Nanobody substitutions at the surface of a mycobacterial DUF3558 protein

The target was a DUF3558 domain-containing protein from Mycobacteroides franklinii.

Target sequence: MENNTCGCLAQARYGVTVAASNYTLDMDKKTYPDSSEFTINGRPARSFYLFQGNADTCAIDIAAPFGTYGVKVDSASGKFGDFPDCLTAARAHLDAFLPYFPA

Starting nanobody, numbered sequentially along the chain: EVQLVESGGGLVQPGGSLRLSCAASGVTGPIESMGWFRQAPGKGREFVATHLLSSFGGRTNYADSVKGRFTISRDNAGNSVYLQMNSLRAEDTAVYYCLFELDDPLAPFRTIPYWGQGTQVTVSS

The two are predicted to dock like this:
């Protein structure tokens, strides 16, 4: 499975994209050296902003046996519904998808 | 194969203006972002401005130090980005680099960065 994505619009007109990819957390670290490392329920994860100087497009990847599952959030308006920022929205959507991302 | 060439740098007095240009050649895929960074002597590279393309709402963002003085723009017909620099100050003296970020078709959520060679801007009385 090289890339498998699904895009949708959330209530506040921001985009949410879900992906399964062979791209690893180590590759994310190399691409986004300022990215943050953490864990979700004991699973390694990494958060990052895709574009320098932009806080409105962000992603969280979580480890998978083949690479990563991930959620990307993007907002043309800079608003994320009831969430205060991009990564908070991304985490909420990742948490909702997490039961479908096998470890 | 993608090559970026900056131009428009030079020497200018405080309060003056310059317009930087960056032209890309060899682009074969969607451009996701265009931007400007600068590096003053003895300092690290710092963010100046970005222009996201229409797939991301076309947003522009600026470093606080340049807001209200610098304007980023792009050419509708081509692969060029510009930086209009007004009310220049001595602290704006730096080498200015353009950055294009292209879509990576093999890696969702990722881009491929391409940097220009840099153009010198010197603000001195």
């Amino acid at each position: 499975m090289e890339n498998n994505t699904c895009g949708c619009l959330a209530q506040a007109r921001y985009g949410v994209t879900v992906a399964a990819s062979n791209y690893t957390l180590d590759m994310d670290k190399k691409t986004y050296p300022d990215s943050s490392e953490f864990t979700i329920n004991g699973r390694p994860a990494r958060s990052f902003y895709l574009f320098q100087g932009n806080a409105d497009t962000c992603a969280i990847d979580i480890a998978a046996p083949f690479g990563t599952y991930g959620v990307k959030v993007d907002s043309a308006s800079g608003k994320f519904g009831d969430f205060p920022d991009c990564l908070t929205a991304a985490r909420a959507h990742l948490d909702a998808f997490l039961p479908y991302f096998p470890a | 194969e993608v090559q970026l060439v900056e131009s428009g740098g030079g020497l200018v007095q405080p309060g003056g203006s310059l317009r930087l240009s960056c032209a890309a050649s060899g682009v074969t895929g969607p451009i996701e972002s265009m931007g400007w960074f600068r590096q003053a002597p003895g300092k690290g590279r710092e963010f100046v401005a970005t222009h996201l393309l229409s797939s991301f709402g076309g947003r522009t963002n600026y470093a606080d130090s340049v807001k209200g003085r610098f304007t980023i723009s792009r050419d509708n017909a081509g692969n060029s980005v510009y930086l209009q620099m007004n009310s220049l100050r001595a602290e704006d003296t730096a080498v200015y680099y353009c950055l294009f970020e292209l879509d990576d078709p093999l890696a969702p959520f990722r881009t491929i960065p391409y940097w220009g060679q840099g153009t010198q801007v010197t603000v001195s009385s």

All structures and effects described here were predicted by computation, and none was checked by experiment.

The first mutant, Asp104→Ile/Thr111→Val, altered CDR3 of the starting nanobody, whose pose was too uncertain to assign contacts. It ranked far higher and became the working design. Val111 lay against target Phe51 and made a backbone hydrogen bond to target Tyr32, while Ile104 only grazed the target's Tyr23 and Thr31. A nonpolar side chain beside Phe51 may have helped, but the two substitutions were not examined separately.

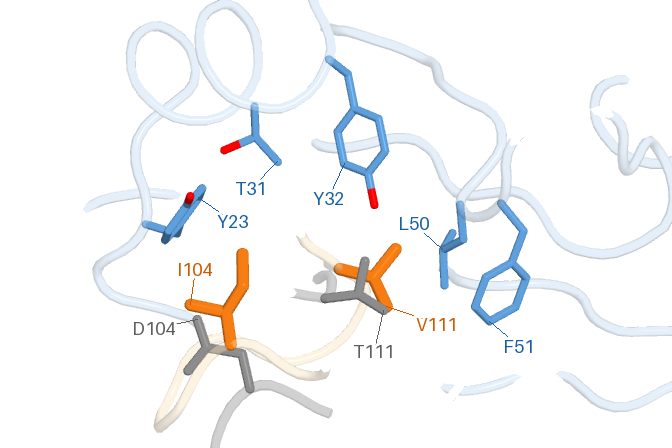
Asp104→Ile/Thr111→Val, with old side chains in gray, new ones in orange, and target Tyr23, Thr31, Tyr32 and Phe51 in blue. The close-ups each come from a single predicted structure, whose polar contacts are dashed; the text goes by what most predictions agree on, which may be fewer bonds.

Arg110→Lys replaced a CDR3 arginine that touched target Tyr23 and Tyr32, formed salt bridges with Asp28 and Asp61, and hydrogen-bonded to Thr68. Predicted affinity increased, and the substitution was kept. Lysine retained both salt bridges and both tyrosine contacts, gave up the Thr68 bond and reached target Phe48. Its slimmer end may have fitted better among the aromatic rings.

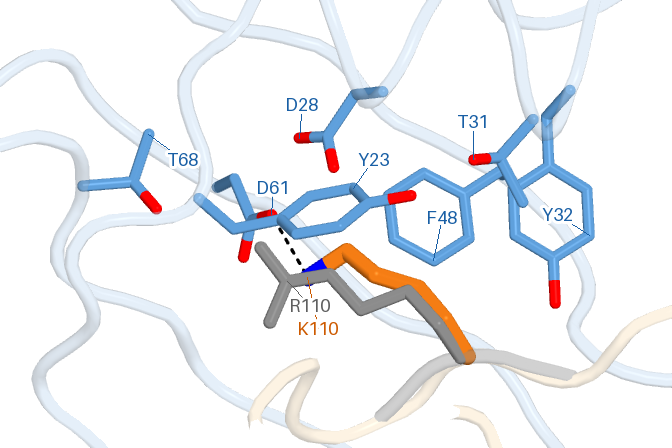
Arg110→Lys among target Tyr23, Asp28, Tyr32, Phe48, Asp61 and Thr68.

In CDR2, Ser55→Val changed a residue with no persistent partner on the target. The ranking was essentially unchanged, so serine stayed. Valine only brushed target Asp74. Elsewhere, binder Phe37 replaced Phe47 against target Gly53, and binder Phe56 drew away from target Phe51 and Thr57.

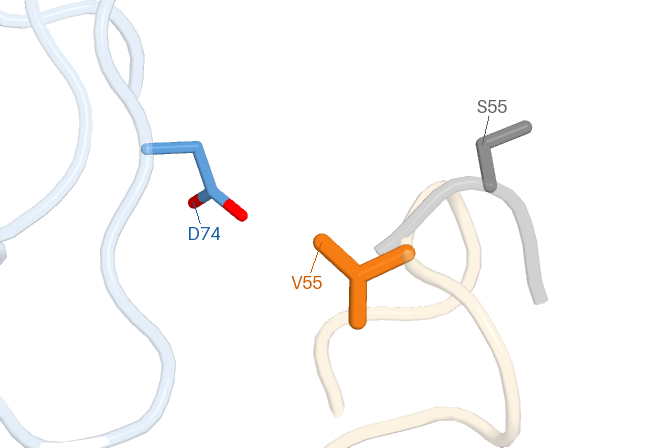
Ser55→Val near target Asp74.

Phe56→Tyr/Phe109→Tyr added a hydroxyl to each of two rings. Phe56 in CDR2 had touched target Phe51, Thr57 and Asp74, while Phe109 in CDR3 had covered a patch formed mostly by target strands, including Ala19, Leu50, Ala59 and Gly70 to Lys72. The calculation favored the pair, and both entered the working design. Tyr56 kept its neighbors and hydrogen-bonded to target Lys72. Tyr109 rested on target Phe48, Leu50, Ala59 and Lys72 and hydrogen-bonded to Asp61. Giving each ring a polar partner probably helped, although their shares of the gain were unresolved.

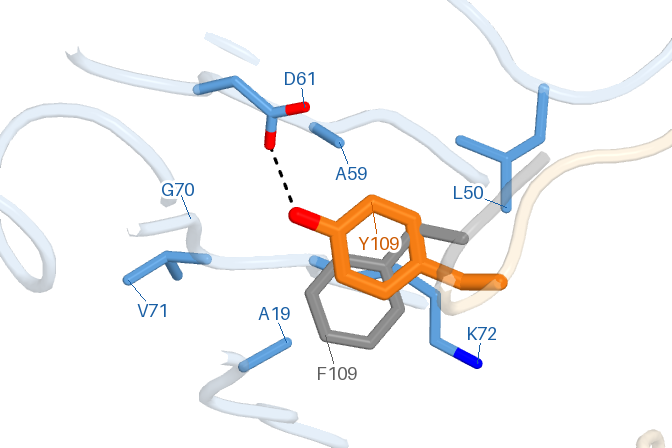
Phe109→Tyr with target Ala19, Leu50, Ala59, Asp61 and Lys72.

Lys110→Leu removed the amine that paired with target Asp28 and Asp61. The result was a large predicted loss. Leucine still touched target Tyr23, Tyr32 and Phe48, but both salt bridges were gone. A wholly nonpolar, branched side chain may have been a poor neighbor for the two carboxylates.

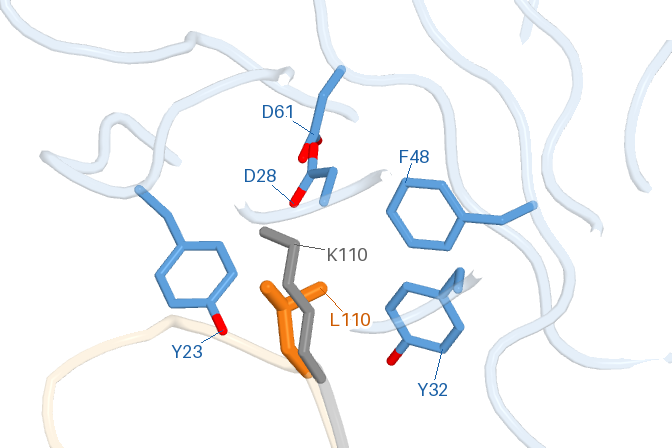
Lys110→Leu with target Tyr23, Asp28, Tyr32, Phe48 and Asp61.

Glu101→Lys/Tyr109→Leu changed both the tyrosine bonded to target Asp61 and a CDR3 glutamate that lay against target Phe51 and Gln52, hydrogen-bonding to the latter's backbone. This mutant ranked far lower. Lys101 bonded instead to the backbone of target Leu50, and binder Leu99 and Trp115 lost touch with Gln52. Leu109 shifted toward target Thr17 and Ala19, with no bond to Asp61. Disruption at either site could have accounted for the decline.

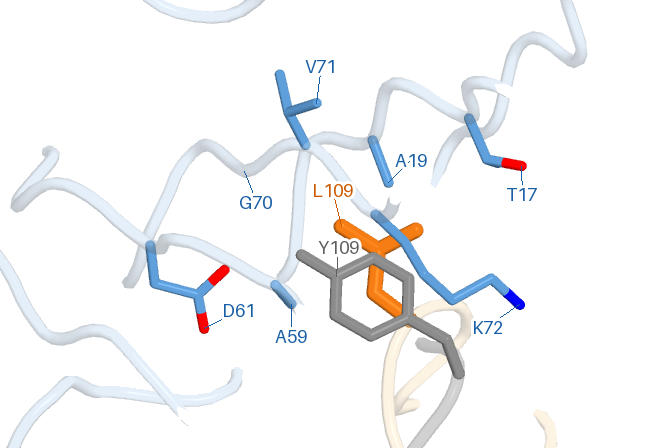
Tyr109→Leu with target Thr17, Ala19, Asp61 and Lys72.

Leu106→Gly stripped the side chain from a CDR3 residue that touched target Met1 and made a backbone hydrogen bond to Asn3. Predicted binding was about the same, and leucine was retained. Glycine made only glancing contact with target Ser21 and Tyr23, suggesting that the hold on the target's N-terminus contributed little.

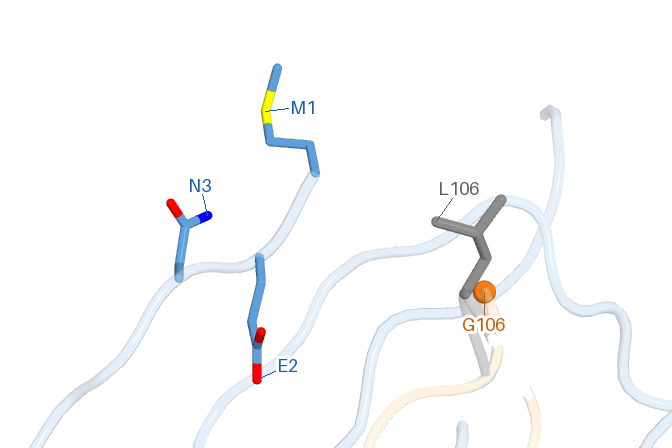
Leu106→Gly beside target Met1, Glu2 and Asn3.

Two CDR3 prolines were replaced in Pro105→Leu/Pro108→Glu. The first had no lasting target contact, whereas the second sat against target Asn3, Thr5, Ala19 and Ser21. Predicted affinity decreased. Leu105 found no partner, and Glu108 kept only Ala19. Poorer packing or a more flexible loop may have been responsible.

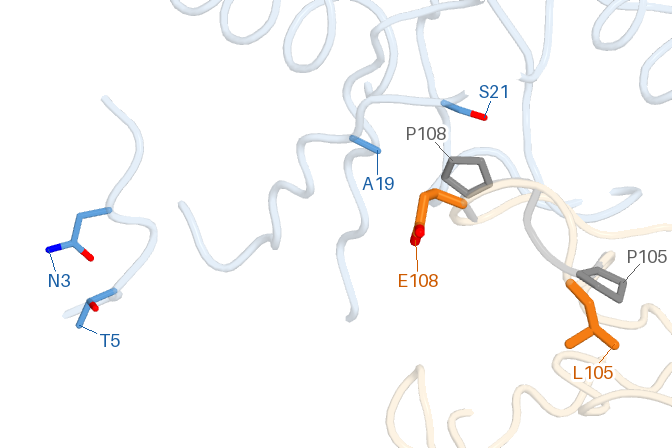
Pro105→Leu/Pro108→Glu with target Asn3, Thr5, Ala19 and Ser21.

Tyr109→Lys removed the ring that spanned target Phe48, Leu50, Ala59 and Lys72. The calculation strongly disfavored it. The new lysine touched only Lys72, and the hydrogen bond to target Asp61 disappeared. This single substitution showed that position 109 mattered in its own right, probably because a thin, charged chain could not cover a broad and largely nonpolar surface.

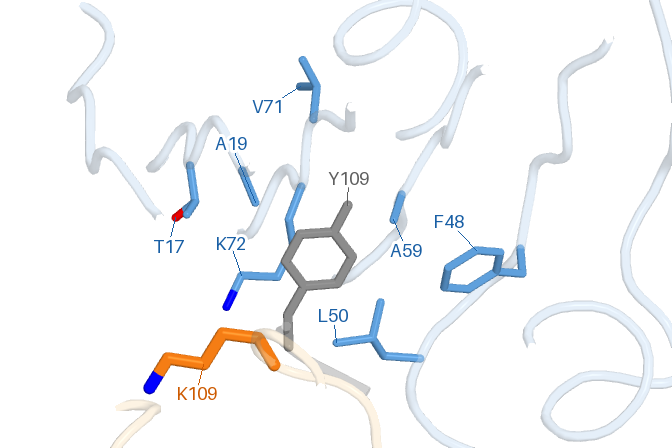
Tyr109→Lys with target Phe48, Leu50, Ala59 and Lys72.

Tyr56→Leu/Tyr109→Gly replaced the tyrosines that hydrogen-bonded to target Lys72 and Asp61, respectively. Predicted binding was much weaker. Leu56 retained only target Asp74, Gly109 scarcely reached the surface, and binder Pro108 came away from target Ala19 and Ser21. Losing the ring at 109 may have unsettled its neighbor as well as leaving a gap.

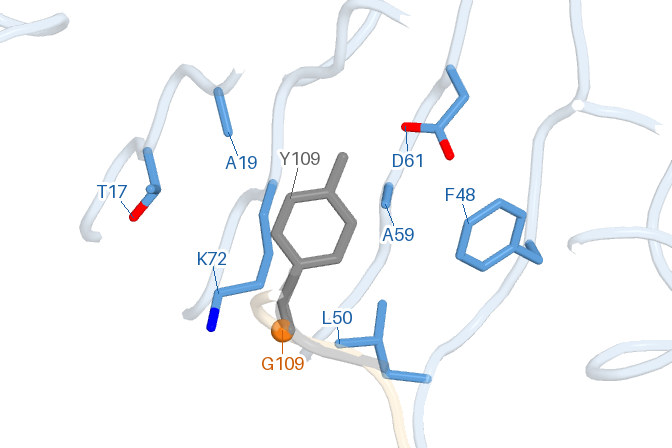
Tyr109→Gly with target Phe48, Leu50, Ala59, Asp61 and Lys72.

Glu101→His/Lys110→Glu exchanged the glutamate beside target Phe51 and Gln52 and the lysine paired with target Asp28 and Asp61. The mutant ranked about level with the working design and was not adopted. His101 preserved the glutamate's contacts. Glu110 stayed among the target's aromatic rings but placed a negative charge near both aspartates, and the contacts did not explain why this was tolerated. Histidine, or a new hydrogen bond from binder Tyr109 to the backbone of target Val71, may have compensated. Lost salt bridges alone were therefore an uncertain explanation for the earlier leucine result.

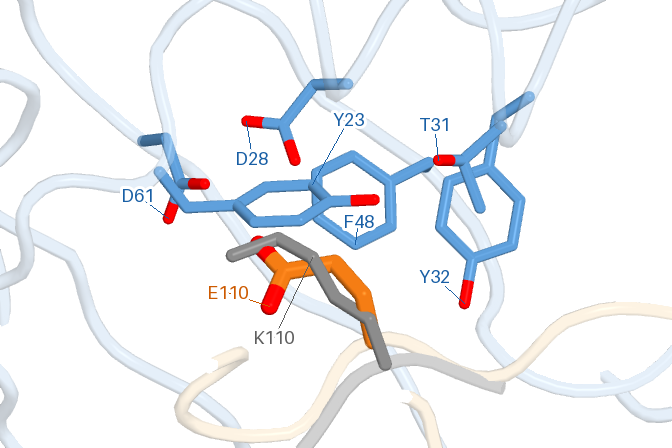
Lys110→Glu with target Tyr23, Asp28, Tyr32, Phe48 and Asp61.

Leu52→His/Tyr109→Asp altered a CDR2 leucine touching target Phe51 together with the tyrosine lying across the target's strands. Predicted affinity fell sharply. His52 kept Phe51 and added a hydrogen bond to target Asn54, but Asp109 contacted only target Lys72. The missing ring was the likelier cause, in keeping with the lysine variant at 109.

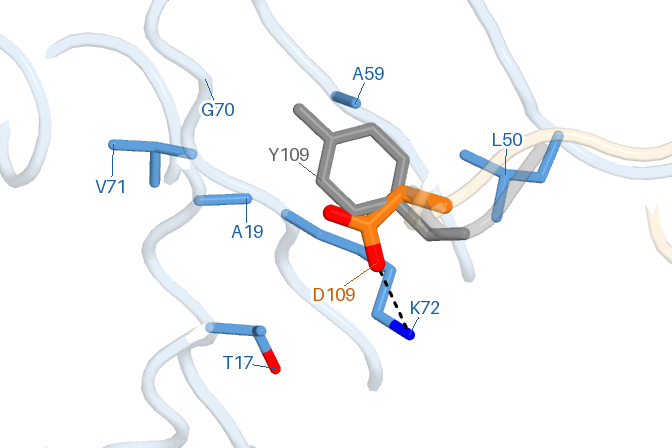
Tyr109→Asp with target Ala19, Leu50, Ala59 and Lys72.

In Pro108→Lys/Pro113→Asp, the first proline had rested on target Asn3, Thr5, Ala19 and Ser21, and the second, also in CDR3, had just skimmed Gln52. The mutant ranked lower. Asp113 gained a hydrogen bond to Gln52, while Lys108 lost Asn3 and Thr5. A compact ring at 108 may have suited these small target residues better than a long charged chain, although that position was never changed alone.

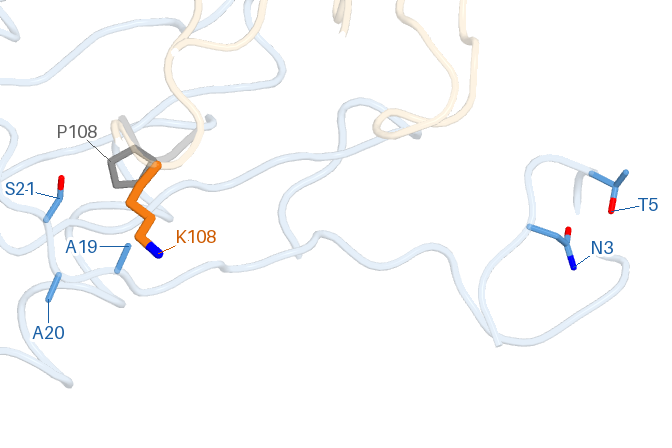
Pro108→Lys with target Asn3, Thr5, Ala19 and Ser21.

Leu106→Lys placed a charge at the position contacting target Met1 and Asn3. The calculation was indifferent, and the working design stood. Lysine kept the backbone hydrogen bond to Asn3 but left Met1, again suggesting that the leucine side chain was dispensable.

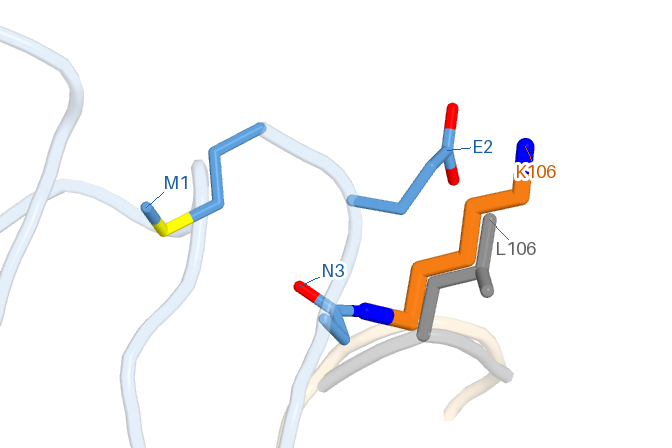
Leu106→Lys beside target Met1, Glu2 and Asn3.

Arg59→Gly/Tyr109→Phe removed the hydroxyl bonded to target Asp61 and a CDR2 arginine that formed a salt bridge with target Asp74, hydrogen-bonded to Thr57 and touched Ala76. A predicted loss followed. Gly59 made no stable contact, and Phe109 moved back toward target Thr17 to Ala19. Binder Tyr56 also lost target Phe51, Thr57 and its bond to Lys72. The retained ring at 109 may explain why the decline was smaller than with nonaromatic residues there.

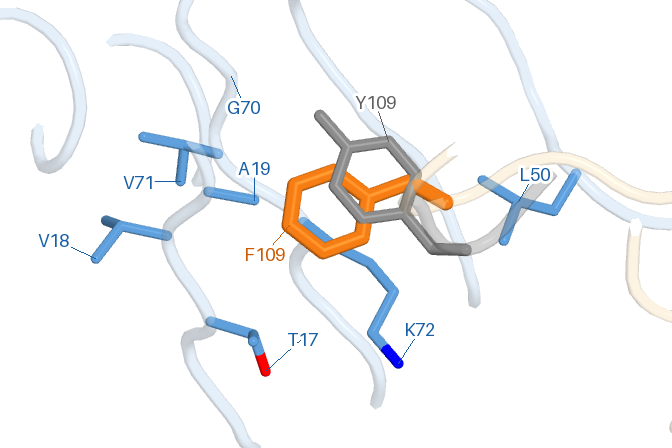
Tyr109→Phe with target Thr17, Val18, Ala19 and Lys72.

Leu52→Val/Leu106→Ile introduced β-branched residues where leucines had touched target Phe51 and Met1, respectively. Predicted binding was weaker. Val52 kept Phe51 and reached target Asn54, while Ile106 left the target's N-terminus for Tyr23. Binder Tyr56 shifted toward target Gly15, giving up Phe51, Thr57 and the Lys72 bond. Since position 106 had tolerated other changes, rearrangement of CDR2 was a plausible but unproven cause.

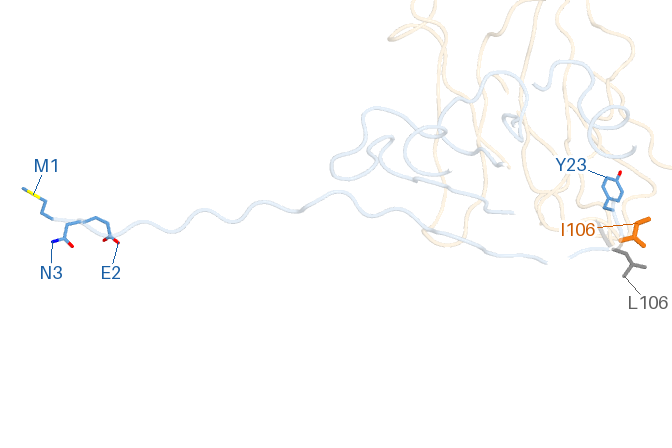
Leu106→Ile with target Met1, Asn3 and Tyr23.

The best design overall carried Phe56→Tyr/Asp104→Ile/Phe109→Tyr/Arg110→Lys/Thr111→Val. It ranked far higher than the starting nanobody, and its interface was predicted with confidence.

Its sequence was: EVQLVESGGGLVQPGGSLRLSCAASGVTGPIESMGWFRQAPGKGREFVATHLLSSYGGRTNYADSVKGRFTISRDNAGNSVYLQMNSLRAEDTAVYYCLFELDIPLAPYKVIPYWGQGTQVTVSS

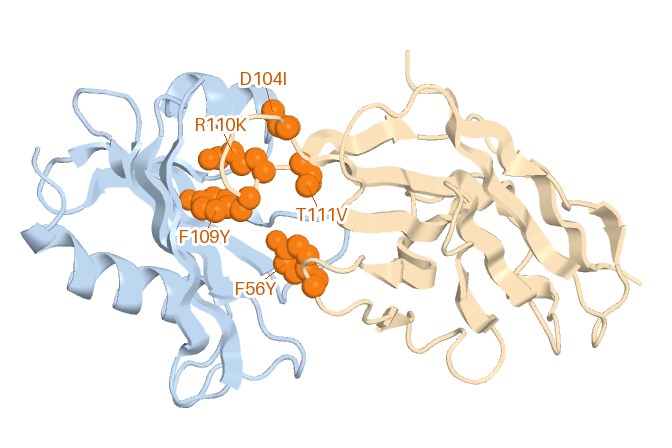
The whole complex, with the target in pale blue, the binder in pale orange and side chains that differ from the start as orange spheres.

The predictions favored a binder that engaged this target through CDR3 positions 108 to 111: a compact proline against the small strand residues, a tyrosine covering the nonpolar patch and reaching target Asp61, a lysine among the aromatic rings and aspartates, and a valine beside target Phe51. In CDR2, they favored designs with tyrosine at 56 bonded to target Lys72, arginine at 59 paired with target Asp74, and leucine at 52 against Phe51. At binder position 101, either glutamate or histidine maintained the hydrogen bond to the backbone of target Gln52.

Binder position 55 tolerated valine, and 106 tolerated glycine or lysine, without predicted benefit. The calculation disfavored mutants that replaced binder Pro108 or displaced Tyr56, and the clearest things to avoid were leucine at 110 and loss of the aromatic ring at 109.